Client: The target is a SpoIIAA-like protein from Pontibacter, possibly a single domain of it: MLIENNFIRLEYDPTKDILYFQWPDFYEYAVPELRYILKNVTDTIKSYDIKYLIIDARSSVIALSDTEYADVTTEFSKDIASTRLIKSARIIGDVTAREQQVQAIRAKAGMTLETRSFHLPEEAVAWFQSDKA

The starting design is a 78-residue minibinder: MKELLKEIKEFLKEISKIPKERLEMHWKAAFEIIEEGGPLENLLKHLQKIWEILDEKEGEYKDRLEKIIEKLKEEIAQ

Predicted structure:
């Protein structure tokens, strides 16, 4: 199912209960746009009572300072803690300083939500489906 | 089970005529789960969300949906 607005395209698979979110590969985000996008993701998770999230960051370009990125990421982590999300996966190309920063923030936050990074969406789906194995 | 899924599809067709955006998200998801043979637990959660969204003006739909939800819970428990 396609969920769309001016900034973002979300795909929801009800049979697997997966929300897929892909960052545009040519877009620089200011903090207000990034917050709006992440709030929209959070609101969708709540509206559909979604258990699994994929964030595809393979092509994303984010022009934020380390402080700004940490603030936005912490806010998002707090927001998704109020949902019934079980697992969240990031799809990454290369391990970057930003990915290491995200991992450190998540580890420090002590989240009950399980998070992992993969290189391919199929790996994330297999990880979600292992809950039934 | 085929009879219950057919009953649910017929119910979803009727509520699809109600112009509530939040409702549309859930009946479309429920339709897809039925058509793709998805987990009944996922179907149940969307039906429960529809029940929460329907108000007293749609009370006959709420009553029918409660019975459908009860039947579906029994099927899941087996």
């Amino acid at each position: 199912m396609l969920i769309e607005n001016n900034f973002i395209r979300l795909e929801y698979d009800p049979t697997k209960d997966i929300l897929y979110f892909q960052w545009p590969d040519f877009y620089e985000y200011a903090v207000p746009e990034l917050r709006y996008i992440l709030k929209n993701v959070t609101d969708t998770i709540k509206s559909y009572d979604i258990k699994y999230l994929i964030i595809d960051a393979r092509s994303s370009v984010i022009a934020l300072s380390d402080t700004e990125y940490a603030d936005v990421t912490t806010e998002f982590s707090k927001d998704i803690a109020s949902t019934r999300l079980i697992k969240s996966a990031r799809i990454i190309g290369d391990v970057t300083a930003r990915e290491q920063q995200v991992q450190a923030i998540r580890a420090k936050a002590g989240m009950t939500l399980e998070t992992r990074s993969f290189h391919l969406p199929e790996e994330a789906v297999a990880w979600f489906q292992s809950d039934k194995a | 089970m085929k009879e219950l899924l057919k009953e649910i599809k017929e119910f979803l067709k009727e509520i699809s005529k109600i112009p509530k955006e939040r409702l549309e998200m859930h009946w479309k998801a429920a339709f897809e789960i039925i058509e793709e043979g998805g987990p009944l637990e996922n179907l149940l959660k969307h039906l429960q969300k529809i029940w929460e969204i329907l108000d007293e003006k749609e009370g006959e739909y709420k009553d029918r949906l409660e019975k459908i939800i009860e039947k579906l819970k029994e099927e899941i428990a087996q």

How does it sit?

Consultant: All structures and outcomes here are computed, not measured. From the binder's helix 2, Ala29, Glu32 and Ile33 rest on target Pro14, with Glu32 near the like-charged target Asp13. Binder Glu36 and Pro39 touch target Thr15, and binder Met25 lies against target Tyr48.

The binder's His26, Asn42 and Lys45 hydrogen-bond to the target backbone, and its His46 to target Tyr12. Lys45 also forms a salt bridge with target Asp17. This design is our reference until a candidate beats it.

Client: What happens with binder methionine 25 to isoleucine, glutamate 32 to lysine and histidine 46 to arginine?

Consultant: The modelled interface deteriorates, and no reliable pose emerges. The original residues meet the target's Tyr48, Pro14 and Tyr12, so the blame could lie in several places.

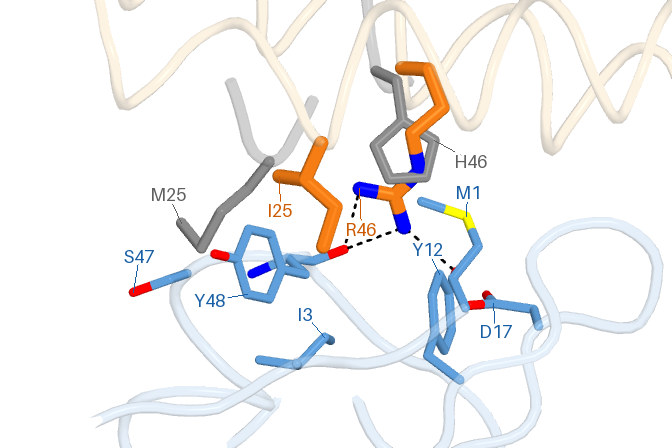
Binder histidine 46 to arginine and methionine 25 to isoleucine near target Tyr12 and Tyr48, with old side chains gray, new ones orange and target residues blue. Here and below, any dashes link polar atoms that lie close in one sampled model; some don't hold up in repeat predictions, and the text doesn't count them.

Client: And glutamate 32 to serine alone?

Consultant: Computed binding goes down, with the placement uncertain. Removing a negative charge near target Asp13 sounds helpful, but serine may be too short to cover target Pro14.

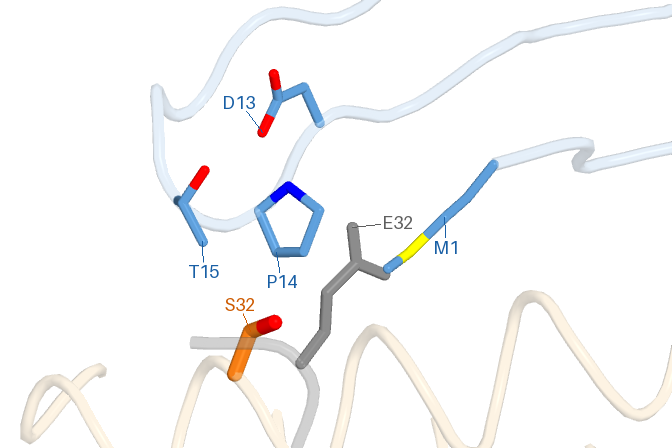
Binder glutamate 32 to serine, with target Asp13 and Pro14.

Client: How about alanine 29 to glutamate, glutamate 32 to alanine and lysine 45 to isoleucine?

Consultant: The modelled interface deteriorates sharply, leaving no trustworthy pose. These substitutions alter the packing on target Pro14 and remove the charge paired with target Asp17, and their effects cannot be separated.

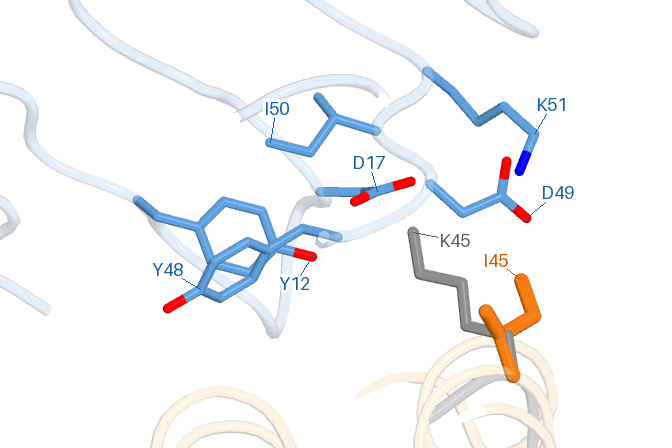
Binder lysine 45 to isoleucine, laid onto the reference pose near target Asp17 and Asp49.

Client: What does lysine 45 to glutamine do by itself?

Consultant: Computed binding goes far down, and the binder has no settled position. Lysine's tip pairs with target Asp17 and bonds to the backbone of target Tyr48 and Asp49. Glutamine can donate hydrogen bonds, but probably lacks the necessary reach and charge.

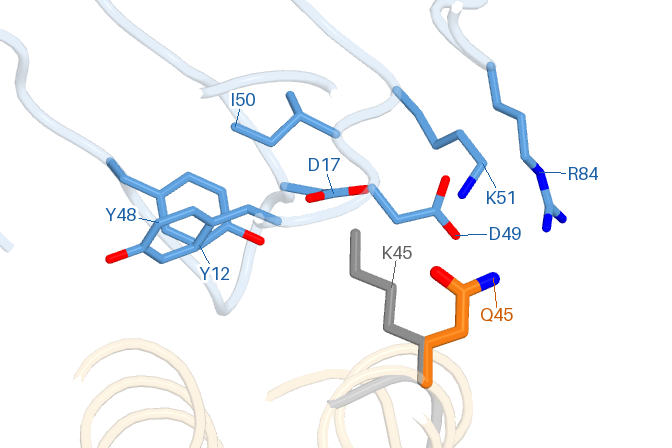
Binder lysine 45 to glutamine, laid onto the reference pose near target Asp17, Tyr48 and Asp49.

Client: What about lysine 49 to histidine, in helix 3?

Consultant: The modelled interface improves greatly. The lysine only grazes the target, whereas histidine lies against target Asp49 and hydrogen-bonds to it. Its compact ring plausibly holds a donor in place better than a flexible chain does. Although binder Glu36 slips off target Thr15, this candidate becomes the reference.

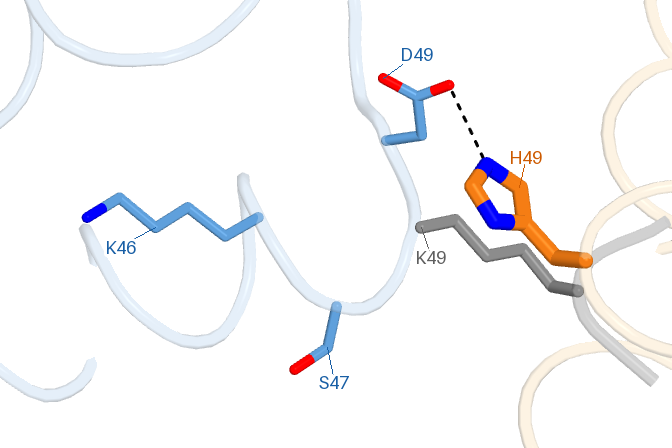
Binder lysine 49 to histidine, with target Lys46, Ser47 and Asp49.

Client: From there, lysine 45 to valine?

Consultant: Down goes computed binding, by a wide margin and without a dependable pose. Short, nonpolar valine can supply neither the salt bridge to target Asp17 nor lysine's hydrogen bonds.

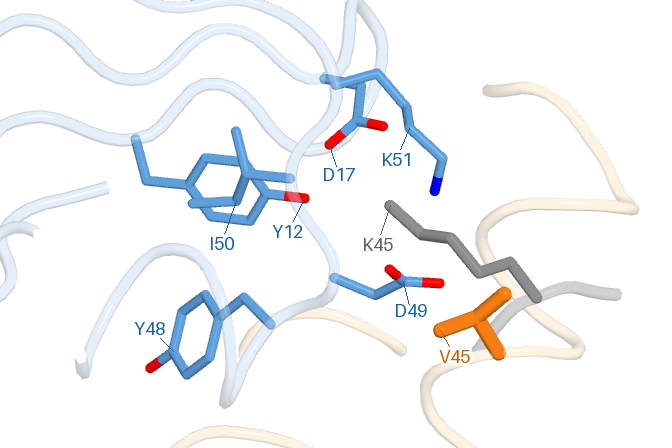
Binder lysine 45 to valine, with target Asp17, Tyr48 and Asp49.

Client: Suppose we combine glutamate 32 to leucine, glycine 38 to proline and histidine 49 to serine?

Consultant: The modelled interface deteriorates badly, and the docking is unresolved. Serine gives up the ring against target Asp49, proline may strain a binder loop that skims target Thr15, and leucine changes the partner of target Pro14. Any could contribute.

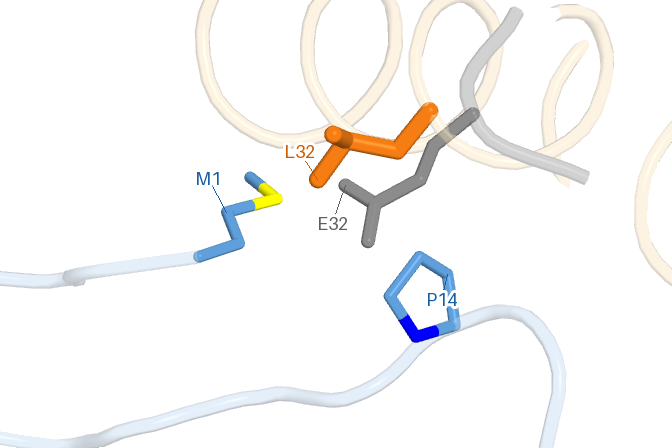
Binder glutamate 32 to leucine, with target Met1 and Pro14.

Client: And glutamate 32 to valine, proline 39 to serine and histidine 46 to glutamine?

Consultant: Computed binding goes down. Valine still covers target Pro14, and serine makes a backbone hydrogen bond with target Thr15. But glutamine loses histidine's bond to target Tyr12, and binder His26, Asn42 and Lys45 each shed a bond to the target backbone. Those losses may outweigh the gain.

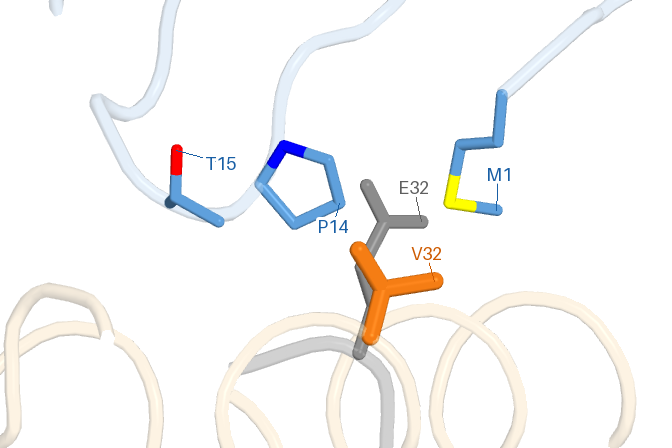
Binder glutamate 32 to valine, with target Pro14 and Thr15.

Client: What comes of methionine 25 to phenylalanine, isoleucine 33 to valine and asparagine 42 to tyrosine?

Consultant: The modelled interface deteriorates. Phenylalanine spreads over target Met1, Ile3, Tyr12 and Tyr48, valine stays on target Pro14, and tyrosine trades asparagine's backbone bonds for packing on target Thr15 to Asp17 and Lys132. Meanwhile, binder His26 and Lys45 lose their bonds to target Ser47 and Tyr48, respectively. Broader contact may come at the cost of polar fit.

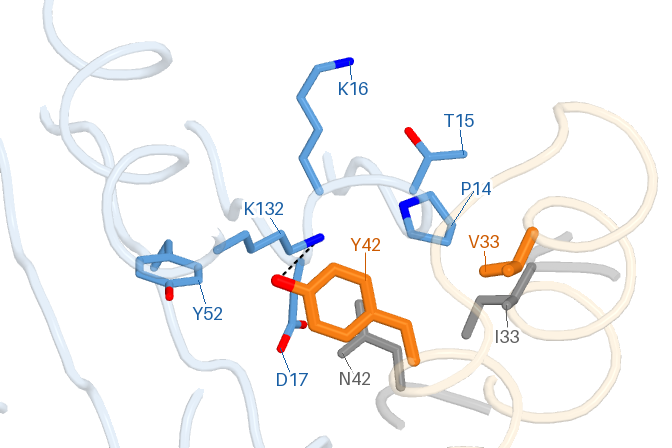
Binder asparagine 42 to tyrosine and isoleucine 33 to valine, with target Pro14 to Asp17 and Lys132.

Client: How does lysine 45 to serine fare?

Consultant: Computed binding goes down steeply, with no credible pose. A small hydroxyl apparently cannot replace a long, charged side chain reaching target Asp17, consistent with the glutamine and valine results.

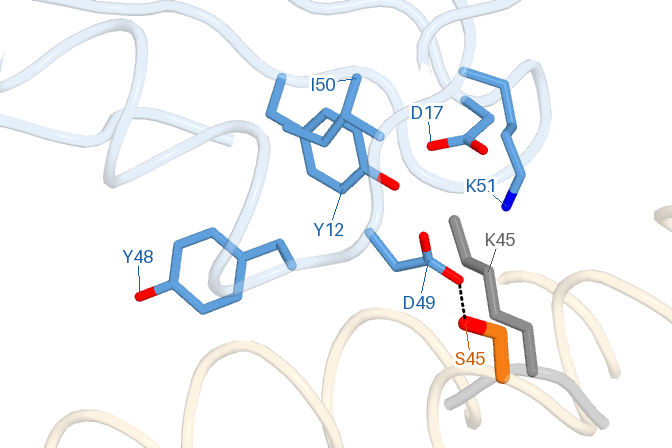
Binder lysine 45 to serine, with target Asp17, Tyr48 and Asp49.

Client: And lysine 28 to tyrosine, in helix 2?

Consultant: The modelled interface deteriorates. Tyrosine settles against target Met1, which lysine hardly reaches, and binder Ile33 and Glu36 gain contact with target Thr15. These contacts do not explain the decline.

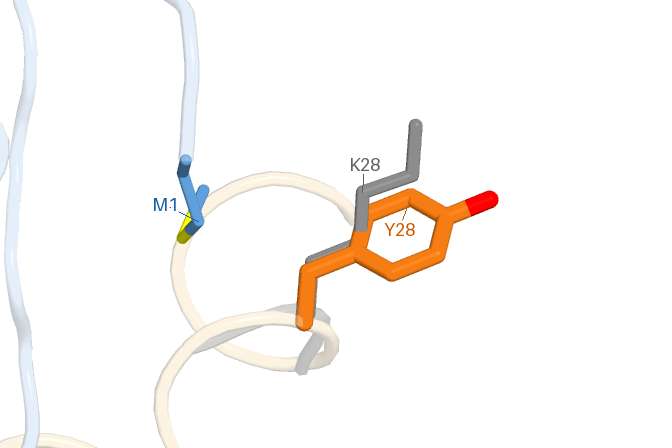
Binder lysine 28 to tyrosine, with target Met1.

Client: What about isoleucine 33 to phenylalanine?

Consultant: Computed binding goes down heavily. The ring sits on target Thr15 instead of Pro14. Binder Glu32 gains contact with target Met1, but binder Pro39 leaves target Thr15 and binder Asn42 loses its bond to target Pro14. The bulk seems to disturb the fit around this target loop.

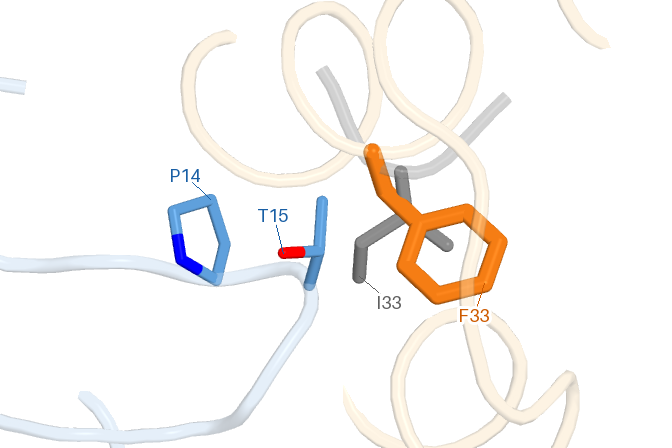
Binder isoleucine 33 to phenylalanine, with target Pro14 and Thr15.

Client: Take methionine 25 to leucine, glutamate 36 to glutamine and proline 39 to asparagine.

Consultant: The modelled interface deteriorates markedly, and no pose can be trusted. Branched leucine may fit target Ser47 and Tyr48 less well than methionine, but the other substitutions, beside target Thr15, could equally be responsible.

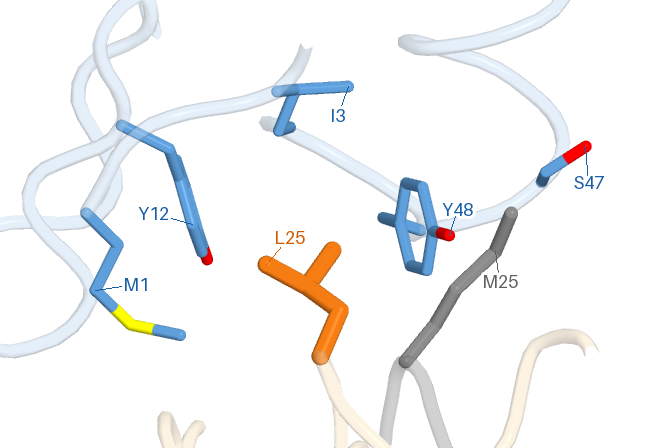
Binder methionine 25 to leucine, with target Ser47 and Tyr48.

Client: And lysine 28 to glutamate, glutamate 32 to leucine and glutamate 36 to threonine?

Consultant: Computed binding goes far down, with the binder's position in doubt. Of the original residues, only Glu32 sits firmly on the target, at Pro14. Leucine there is a suspect, but is never tested alone.

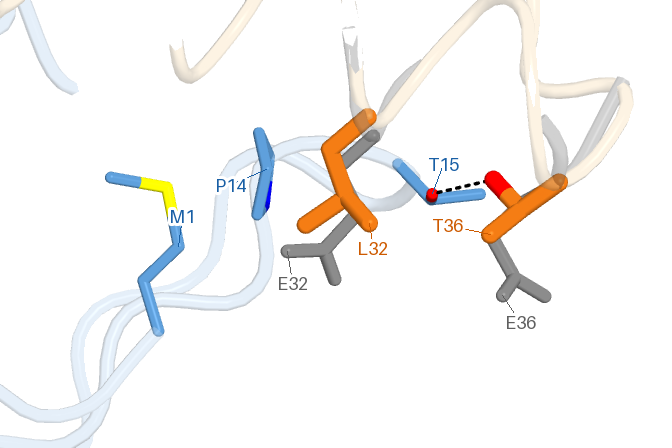
Binder glutamate 32 to leucine and glutamate 36 to threonine, with target Met1, Pro14 and Thr15.

Client: What of glutamate 32 to alanine on its own?

Consultant: The modelled interface deteriorates severely, yielding no convincing pose. As with serine, losing side-chain length against target Pro14 appears to cost more than removing the charge saves.

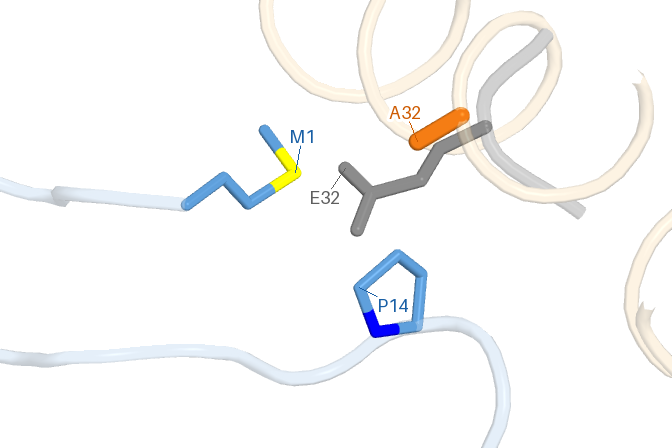
Binder glutamate 32 to alanine, with target Met1 and Pro14.

Client: How about glutamate 32 to glutamine, asparagine 42 to phenylalanine and aspartate 63 to glutamate?

Consultant: Computed binding goes up, making this the reference. Glutamine keeps the packing on target Pro14 without a like charge near target Asp13. Phenylalanine exchanges backbone bonds for packing on target Thr15 to Asp17 and Lys132, while binder Pro39 loosens from target Thr15. Position 63, in helix 4, has no lasting target contact either way.

The first two substitutions are the likelier contributors, though neither is isolated. Tyrosine at 42 makes similar contacts in a losing candidate, so the ring alone cannot be credited.

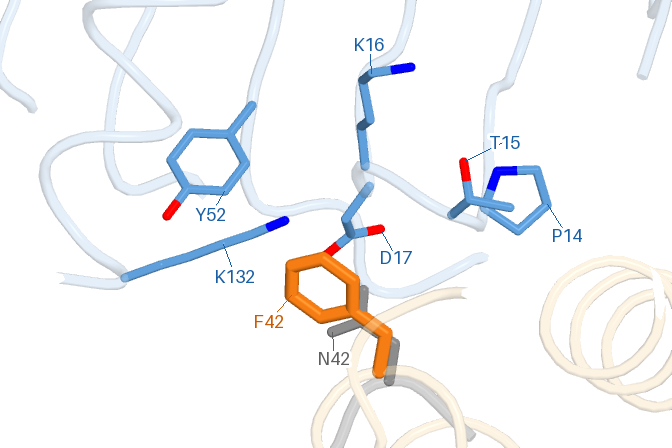
Binder asparagine 42 to phenylalanine, with target Thr15, Lys16, Asp17 and Lys132.

Client: And proline 39 to glutamate, in the loop?

Consultant: The modelled interface improves, and the substitution is kept. Proline only brushes the target, whereas glutamate makes a backbone-to-backbone hydrogen bond with target Thr15, though binder Phe42 leaves target Lys132. Unlike proline, glutamate has a backbone NH, which may explain the gain. Serine makes the same kind of bond in a losing combination, so it is no guarantee.

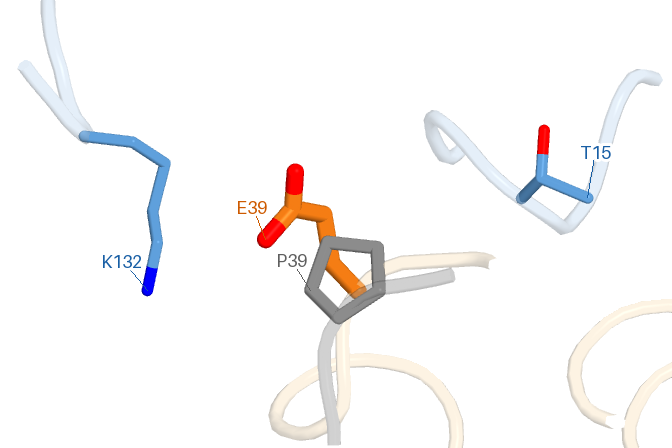
Binder proline 39 to glutamate, with target Thr15 and Lys132.

Client: Which design is best overall?

Consultant: That one, with Gln32, Glu39, Phe42, His49 and Glu63: MKELLKEIKEFLKEISKIPKERLEMHWKAAFQIIEEGGELEFLLKHLQHIWEILDEKEGEYKERLEKIIEKLKEEIAQ

Its computed binding is far above the start's, and its pose is predicted with confidence.

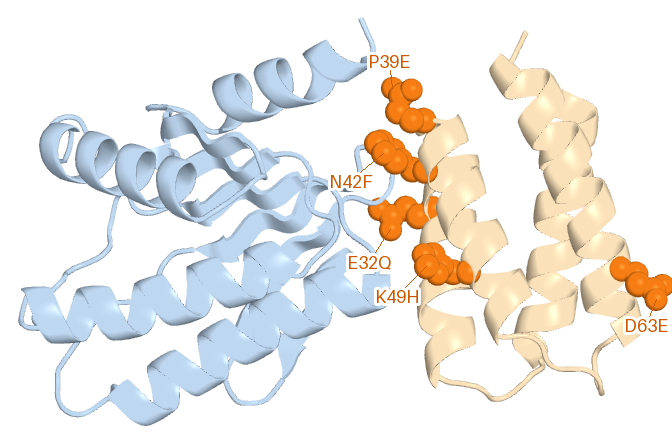
The final complex, with the target pale blue, the binder pale orange and side chains that differ from the start as orange spheres.

Client: So what does this target want from a binder?

Consultant: The predictions most clearly favor lysine at binder position 45, reaching target Asp17 and the nearby backbone, and histidine at 49, bonding to target Asp49. Around target Pro14, they favor keeping binder Ala29 and Ile33, with a long polar side chain such as glutamine at 32. Along target Thr15 to Asp17, they favor glutamate at 39 and, less certainly, phenylalanine at 42.

Binder Met25, His26 and His46 hold the patch around target Tyr12, Ser47 and Tyr48, and binder Glu41 pairs with target Lys132, although none is tested alone. The predictions argue against shorter, uncharged residues at 45, tiny ones at 32, phenylalanine at 33 and tyrosine at 28, and against adding packing at the expense of the hydrogen bonds that position the binder.